# Nanobody replacements against a DUF86 protein

The target is a DUF86 domain-containing protein, or possibly one domain of it. The binding site is a largely helical surface that mixes hydrophobic and charged side chains.

Target sequence: MIDKEFIKTKLFLIKSYYEELEQILSFSDSEIKEDFIKLRAIERVIQLIVDEIIDINNHIVRYHPLKLPNDFQSSFLILAENNILPESFAKKIAPVVGLRNRLVHRYEKIDLDLLLNLIRKNKDDFIEYVKHILDFIQKS

Starting nanobody: QVQLQESGGGLVQPGGSLRLSCAASGTINDFNLMGWYRQAPGKERELVASIFGYGDINYAESVEGRFTISRDNVKNTLYLQMNSLKPEDTAMYYCRDVWDGSWGQGTQVTVSS

The predicted pose of the binder on its target:
Amino acid sequence: MIDKEFIKTKLFLIKSYYEELEQILSFSDSEIKEDFIKLRAIERVIQLIVDEIIDINNHIVRYHPLKLPNDFQSSFLILAENNILPESFAKKIAPVVGLRNRLVHRYEKIDLDLLLNLIRKNKDDFIEYVKHILDFIQKS
Amino acid sequence: QVQLQESGGGLVQPGGSLRLSCAASGTINDFNLMGWYRQAPGKERELVASIFGYGDINYAESVEGRFTISRDNVKNTLYLQMNSLKPEDTAMYYCRDVWDGSWGQGTQVTVSS
Repeated sequence: MIDKEFIKTKLFLIKSYYEELEQILSFSDSEIKEDFIKLRAIERVIQLIVDEIIDINNHIVRYHPLKLPNDFQSSFLILAENNILPESFAKKIAPVVGLRNRLVHRYEKIDLDLLLNLIRKNKDDFIEYVKHILDFIQKS
Repeated sequence: QVQLQESGGGLVQPGGSLRLSCAASGTINDFNLMGWYRQAPGKERELVASIFGYGDINYAESVEGRFTISRDNVKNTLYLQMNSLKPEDTAMYYCRDVWDGSWGQGTQVTVSS
């Protein structure tokens, strides 16, 4: 049986961390690139968001046991197979979430514009995920 | 760690085409942030193109519309199709796995009349 309160609590945390990410991204790319503390804060906030998403996906898959995922990416595809997420969205977000510990740590300065652009382009996927999961638990 | 080997460079006339390949010794897939970079003599290395996930692709303004990045997850190979080559595209081209920080050895592209 899916624990809706467990999921709601984690969705609230994702939204709260997303707001923190937005605060950091309100600085210019130049300001962020020159401040390792802002870079570490982005990494930590993304990691926190991803950990909550992992917990939600694992909870849902446990109580919809059509197929056990071999890795975290396949949990998104299982949710899509069960009409919890759109397939195109599941494919889009899985790589971003699957790399939770790889942002920021070992980047040469030449890569920082690329990495910030990637983060800015993809951050709204976290809120879209929250929206889909809220819709799912409201209907079930 | 992951070894990257570029190939496909060479001498080509202006307006010509080349396809660069980057073979990886390990898995590269949708979770890798892969890029092509180039460095002309006396200039700083610059990003040319990048690919992440299912179609998150970026190009430098100077190559947009002429170059196409792609990835074959089965062959663990990154590609750069370069069309309408110009003398200013002359550079050493490098493949990179940004998450891992790995660079390839480079392949020379020379565009001359």

All structures and outcomes here come from computer predictions of the interface, and none is measured. Residues are numbered sequentially along each chain, without an antibody numbering scheme. Every replacement is in the binder, and each design is compared with the incumbent, the best design so far.

## 1. D30Y and F31S

What happens when CDR1 receives D30Y and F31S? The predicted effect is neutral, so the starting design remains the incumbent. Y30 rests against target P95, as D30 does. S31 gives up the phenyl ring's packing with target Q73, A94 and P95, but hydrogen-bonds to Q73 and touches G98. Binder Y54 also gains target P95, while binder Y37 loses target I110. These gains and losses may cancel.

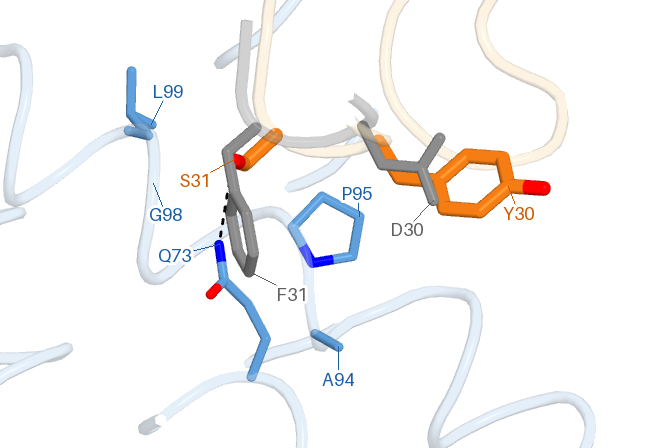
F31S and D30Y near target Q73, P95 and G98, with old side chains gray, new ones orange and target residues blue. Each close-up shows one of several predicted models, with close polar atoms joined by dashes; the description keeps to bonds found in a majority of the models.

## 2. F31D

How does F31D fare alone? It is expected to hurt. A small carboxylate replaces the ring lying against target Q73, A94 and P95, and the binder's placement becomes uncertain. Lost packing is a plausible cause, although the previous design tolerates serine here alongside Y30.

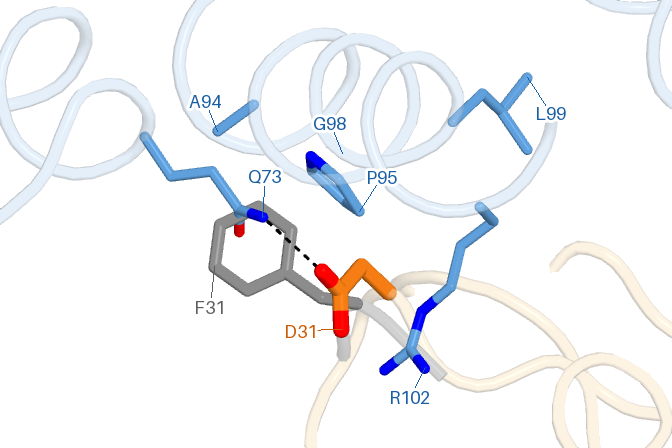
F31D near target Q73, A94, P95 and R102.

## 3. D30V, F31W, R96M and V98T

What follows from D30V and F31W in CDR1, with R96M and V98T in CDR3? The predicted effect is strongly negative, and no reliable complex emerges. Methionine cannot keep binder R96's salt bridges to target E108 and D111, but the other replacements also alter contacting residues, so blame cannot be assigned.

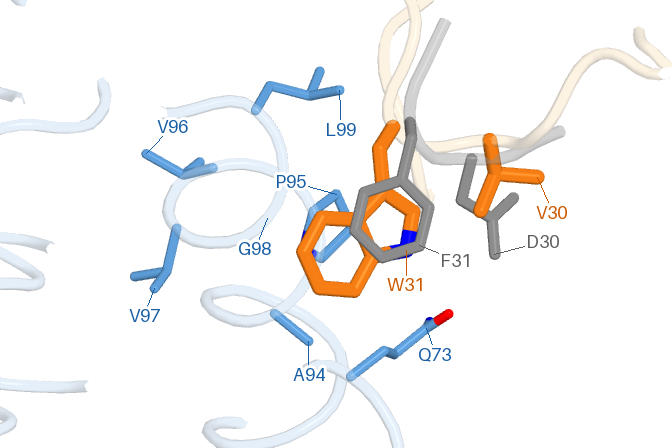
F31W and D30V laid onto the earlier pose, near target Q73, A94 and P95.

## 4. L33W

What does L33W do in CDR1? It is expected to hurt badly. Binder L33 sits against target L114 and L118, whereas the tryptophan variant has no dependable pose. The larger ring may not fit with the surrounding binder residues as they stand.

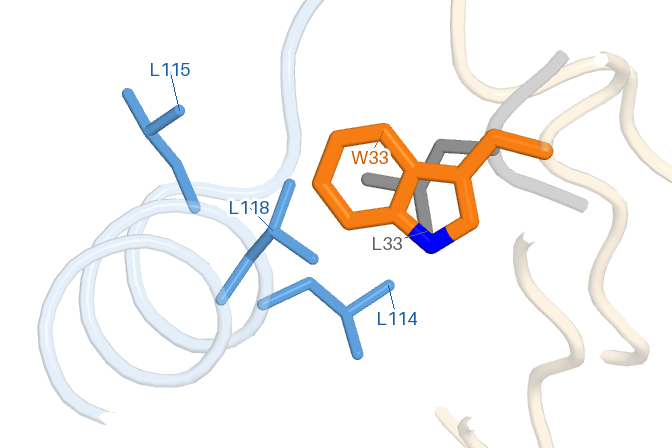
L33W beside target L114, L115 and L118.

## 5. D56R

How does the CDR2 charge reversal D56R turn out? Its predicted effect is very negative. Binder D56 touches target L118, forms a salt bridge with K121 and hydrogen-bonds to N122. Arginine would put like charges together, which may explain why the docking becomes uncertain.

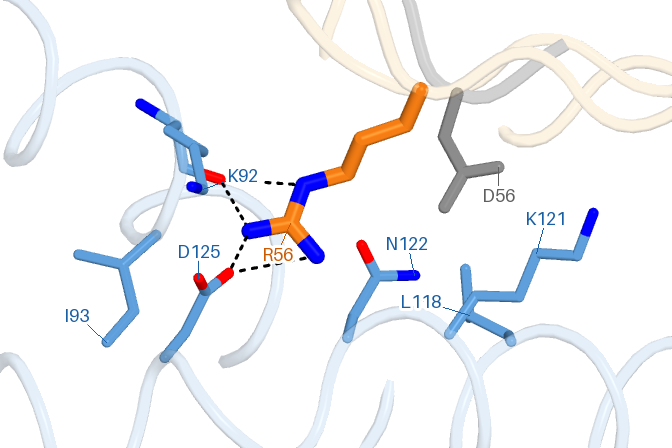
D56R near target L118, K121 and N122.

## 6. N58K

What about N58K, further along CDR2? This is expected to hurt greatly, and the interface is left unresolved. Binder N58 hydrogen-bonds to target N117 and K121. A lysine here probably suffers repulsion from that same target lysine.

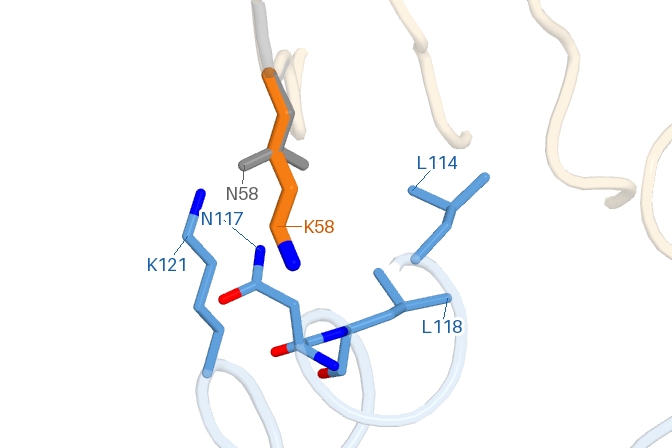
N58K laid onto the earlier pose, near target N117 and K121.

## 7. F31W, N32D, G53Y and D100V

How do F31W, N32D, G53Y and D100V fare together? The predicted effect is heavily negative, with no trustworthy pose. In the incumbent, F31 is the only substantial contact among them: G53 grazes target P95, and N32 and D100 have no steady partners. Crowding or altered loop shapes are possible, but the contacts identify no cause.

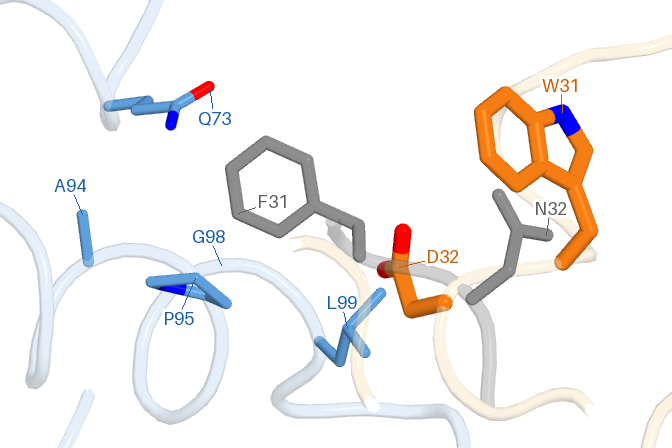
F31W and N32D laid onto the earlier pose, near target Q73, A94 and P95.

## 8. N58R

What does N58R bring? It is expected to hurt severely. Arginine can donate hydrogen bonds, yet no settled arrangement replaces the asparagine's bonds to target N117 and K121. Together with N58K, this suggests that positive charge suits the position poorly.

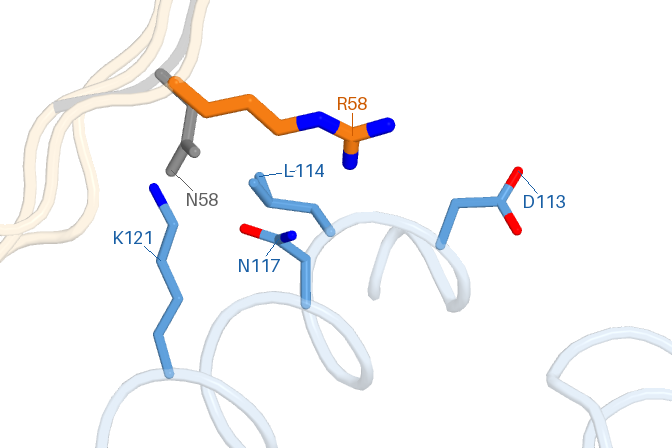
N58R near target N117 and K121.

## 9. V98I

What is the effect of V98I in CDR3? The prediction is negative. Binder V98 lies against target D111, and adding a single carbon leaves the pose in doubt. The contacts do not explain this sensitivity.

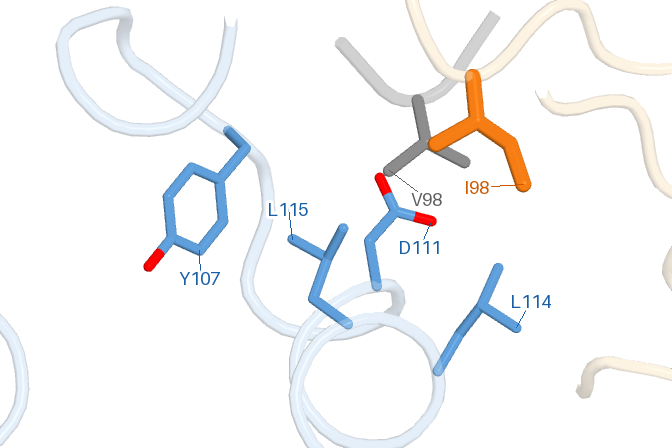
V98I near target Y107, D111 and L114.

## 10. D30V, G53M, D56I and N58W

How does the combination of D30V, G53M, D56I and N58W perform? It is expected to hurt a great deal, and the binder cannot be placed reliably. The new hydrophobic side chains remove the polar groups that bond to target N117, K121 and N122. That may contribute, though no replacement is isolated.

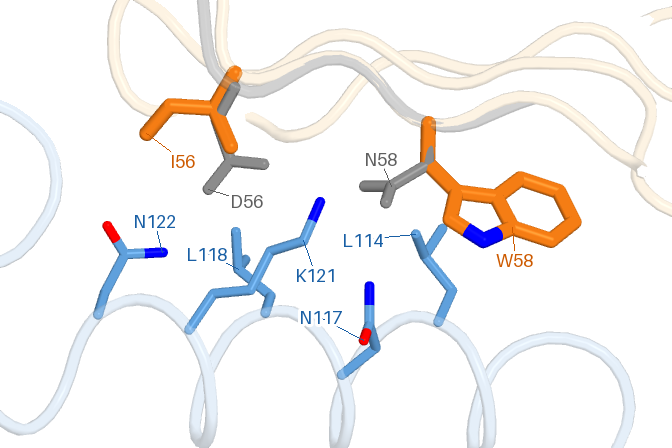
D56I and N58W laid onto the earlier pose, near target N117, K121 and N122.

## 11. F31L, Y54Q, D56V and N58W

What comes of F31L, Y54Q, D56V and N58W? The predicted effect is sharply negative, with an uncertain complex. The same polar groups at binder 56 and 58 disappear, along with the F31 ring and the Y54 ring that brushes target K91 and K92. Their separate costs are unknown.

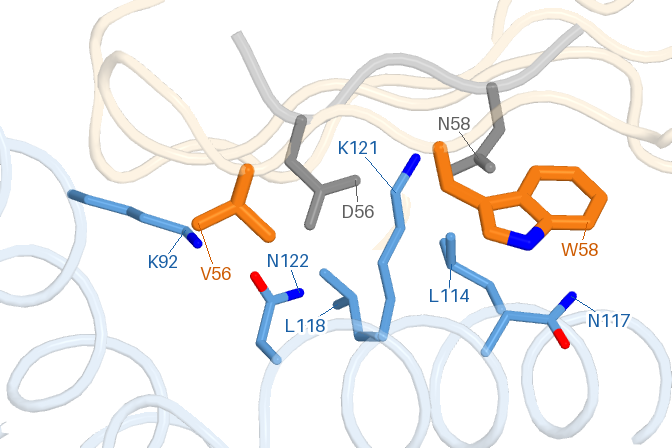
D56V and N58W near target N117, K121 and N122.

## 12. N58L

How does N58L compare? The predicted effect is positive, and this design becomes the incumbent. Leucine gives up the hydrogen bonds to target N117 and K121 and nestles against N117 instead, while binder W103 gains contact with target I110. Those bonds are evidently dispensable. A moderate, uncharged side chain may fit here without the repulsion that lysine or arginine would meet.

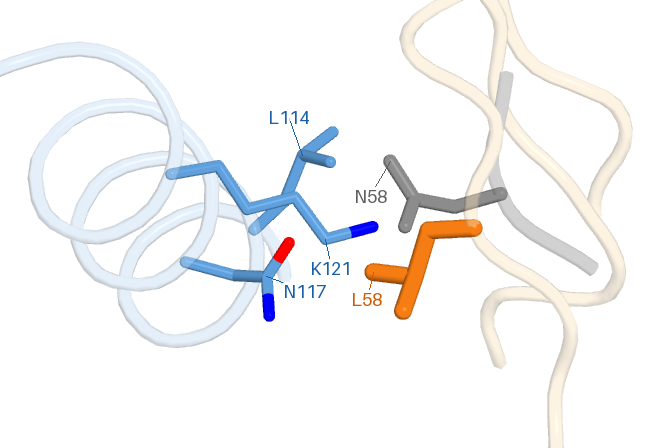
N58L near target L114, N117 and K121.

## 13. D30Y, L33W, F52P and D56Y

What happens when D30Y, L33W, F52P and D56Y join L58? They are expected to help, and all are carried forward.

The pose shifts. Binder L33 contacts only target L114 in the previous incumbent, but W33 spans I110, L114, L115 and L118. P52 keeps target L118 while giving up the phenylalanine's contacts with P95 and V96. Y56 trades the salt bridge to target K121 for packing against K92 and N122, with a backbone hydrogen bond to N122. Y30, like D30, only skims target P95.

Elsewhere, binder Y54 gains target I93 and P95, binder F31 exchanges target A94 for G98, and binder Y37 loses target I110 and D111. Since L33W hurts in the starting design, the smaller P52 or the new pose may make room for it. The gain belongs to the combination.

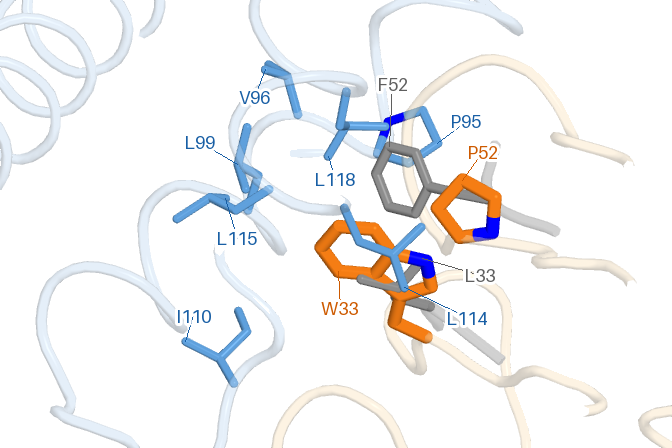
L33W and F52P near target P95, V96, I110, L114, L115 and L118.

## 14. Y56L and G101A

What do Y56L in CDR2 and G101A in CDR3 do? The predicted effect is strongly negative, and the docking becomes unreliable. Leucine lacks the broad ring that meets target K92 and N122. Binder G101 only brushes target K109, but alanine could restrict the loop's shape, so either replacement may be responsible.

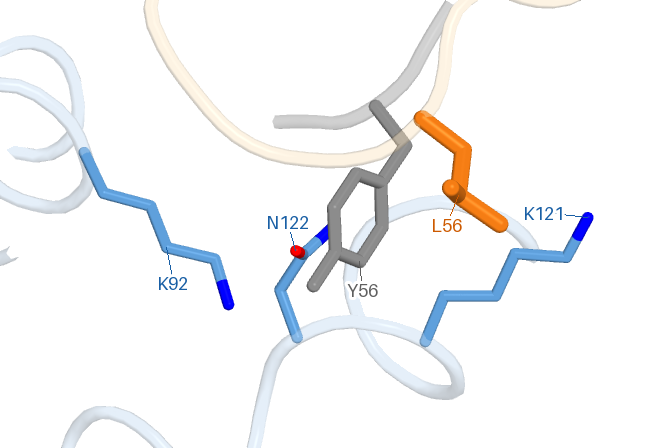
Y56L near target K92, K121 and N122.

## 15. F31D and V98I

How do F31D and V98I fare together on this incumbent? The pair is expected to help and is kept. Where F31 touches target Q73, P95 and G98, D31 retains G98 and reaches R102, forming a salt bridge. I98 keeps the valine's contact with target L114 but loses I110. Each replacement hurts alone in the starting design. The shifted pose may now let the carboxylate pair with the arginine, though the two contributions are not separated.

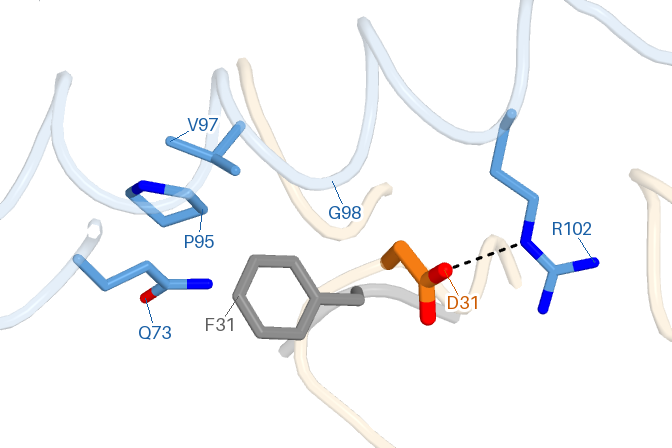
F31D near target Q73, P95, G98 and R102.

## 16. N32A

What does N32A do in CDR1? Its predicted effect is positive, giving a new incumbent. Binder N32 hydrogen-bonds to target R102, which alanine scarcely reaches. Meanwhile, binder Y30 gains a hydrogen bond to the backbone of target G98. The smaller residue may let the loop settle more favorably.

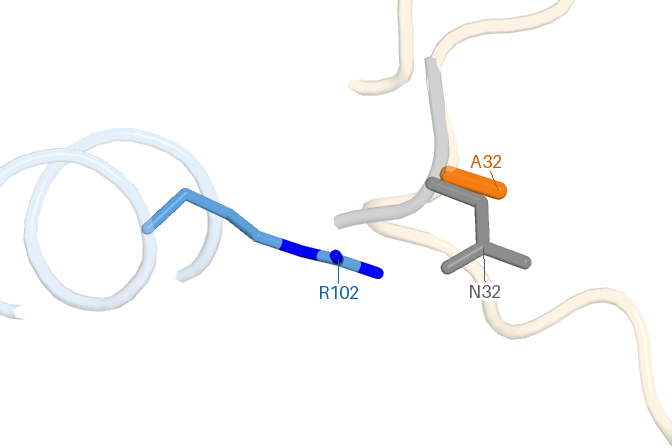
N32A beside target R102.

## 17. W33M

What is the outcome of W33M? It is expected to hurt badly, leaving no credible pose. Binder W33 covers target I110, L114, L115 and L118. Methionine is hydrophobic too, but its thin, flexible chain probably cannot fill the space the ring occupies in this arrangement.

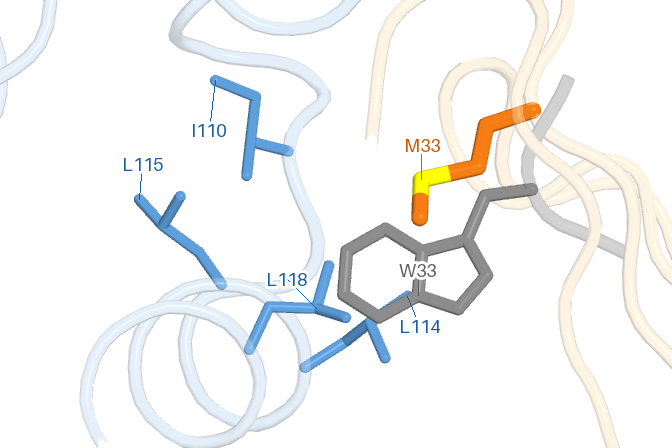
W33M near target I110, L114, L115 and L118.

## What this target wants from a binder

Design 16 is the best overall, with a confidently modelled interface and a large predicted improvement over the start. It carries D30Y, F31D, N32A, L33W, F52P, D56Y, N58L and V98I.

Final sequence: QVQLQESGGGLVQPGGSLRLSCAASGTINYDAWMGWYRQAPGKERELVASIPGYGYILYAESVEGRFTISRDNVKNTLYLQMNSLKPEDTAMYYCRDIWDGSWGQGTQVTVSS

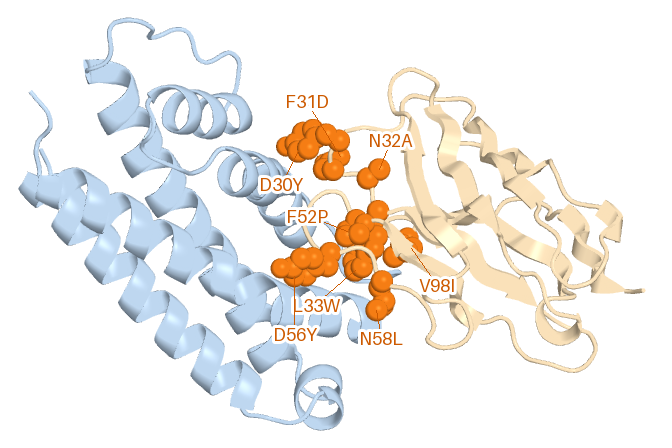
The final complex, with the target pale blue, the binder pale orange and side chains that differ from the start as orange spheres.

The predictions favor broad coverage of the target's hydrophobic patch at I110, L114, L115 and L118. Binder W33 provides it, flanked by compact P52 on target L118 and aliphatic I98 on target L114. Binder W99 adds contacts with target L99, R102 and I110.

They also favor tyrosines where packing and hydrogen bonding meet. Binder Y30 lies against target Q73, P95 and G98. Binder Y54 covers target I93, P95, V96 and L99 and bonds to D125 and the N122 backbone, while binder Y56 meets target K92, K121 and N122. Near target R102, the favored arrangement is an acid at binder 31 with a small residue at 32. Leucine is favored at 58, although it has no steady contact in the final interface.

The predictions argue against positive charge at binder 56 or 58, near target K121, and against thinning W33 to methionine. They also warn against judging a side chain apart from its neighbors: W33, D31 and I98 each hurt alone in the starting design, yet all belong to the best one.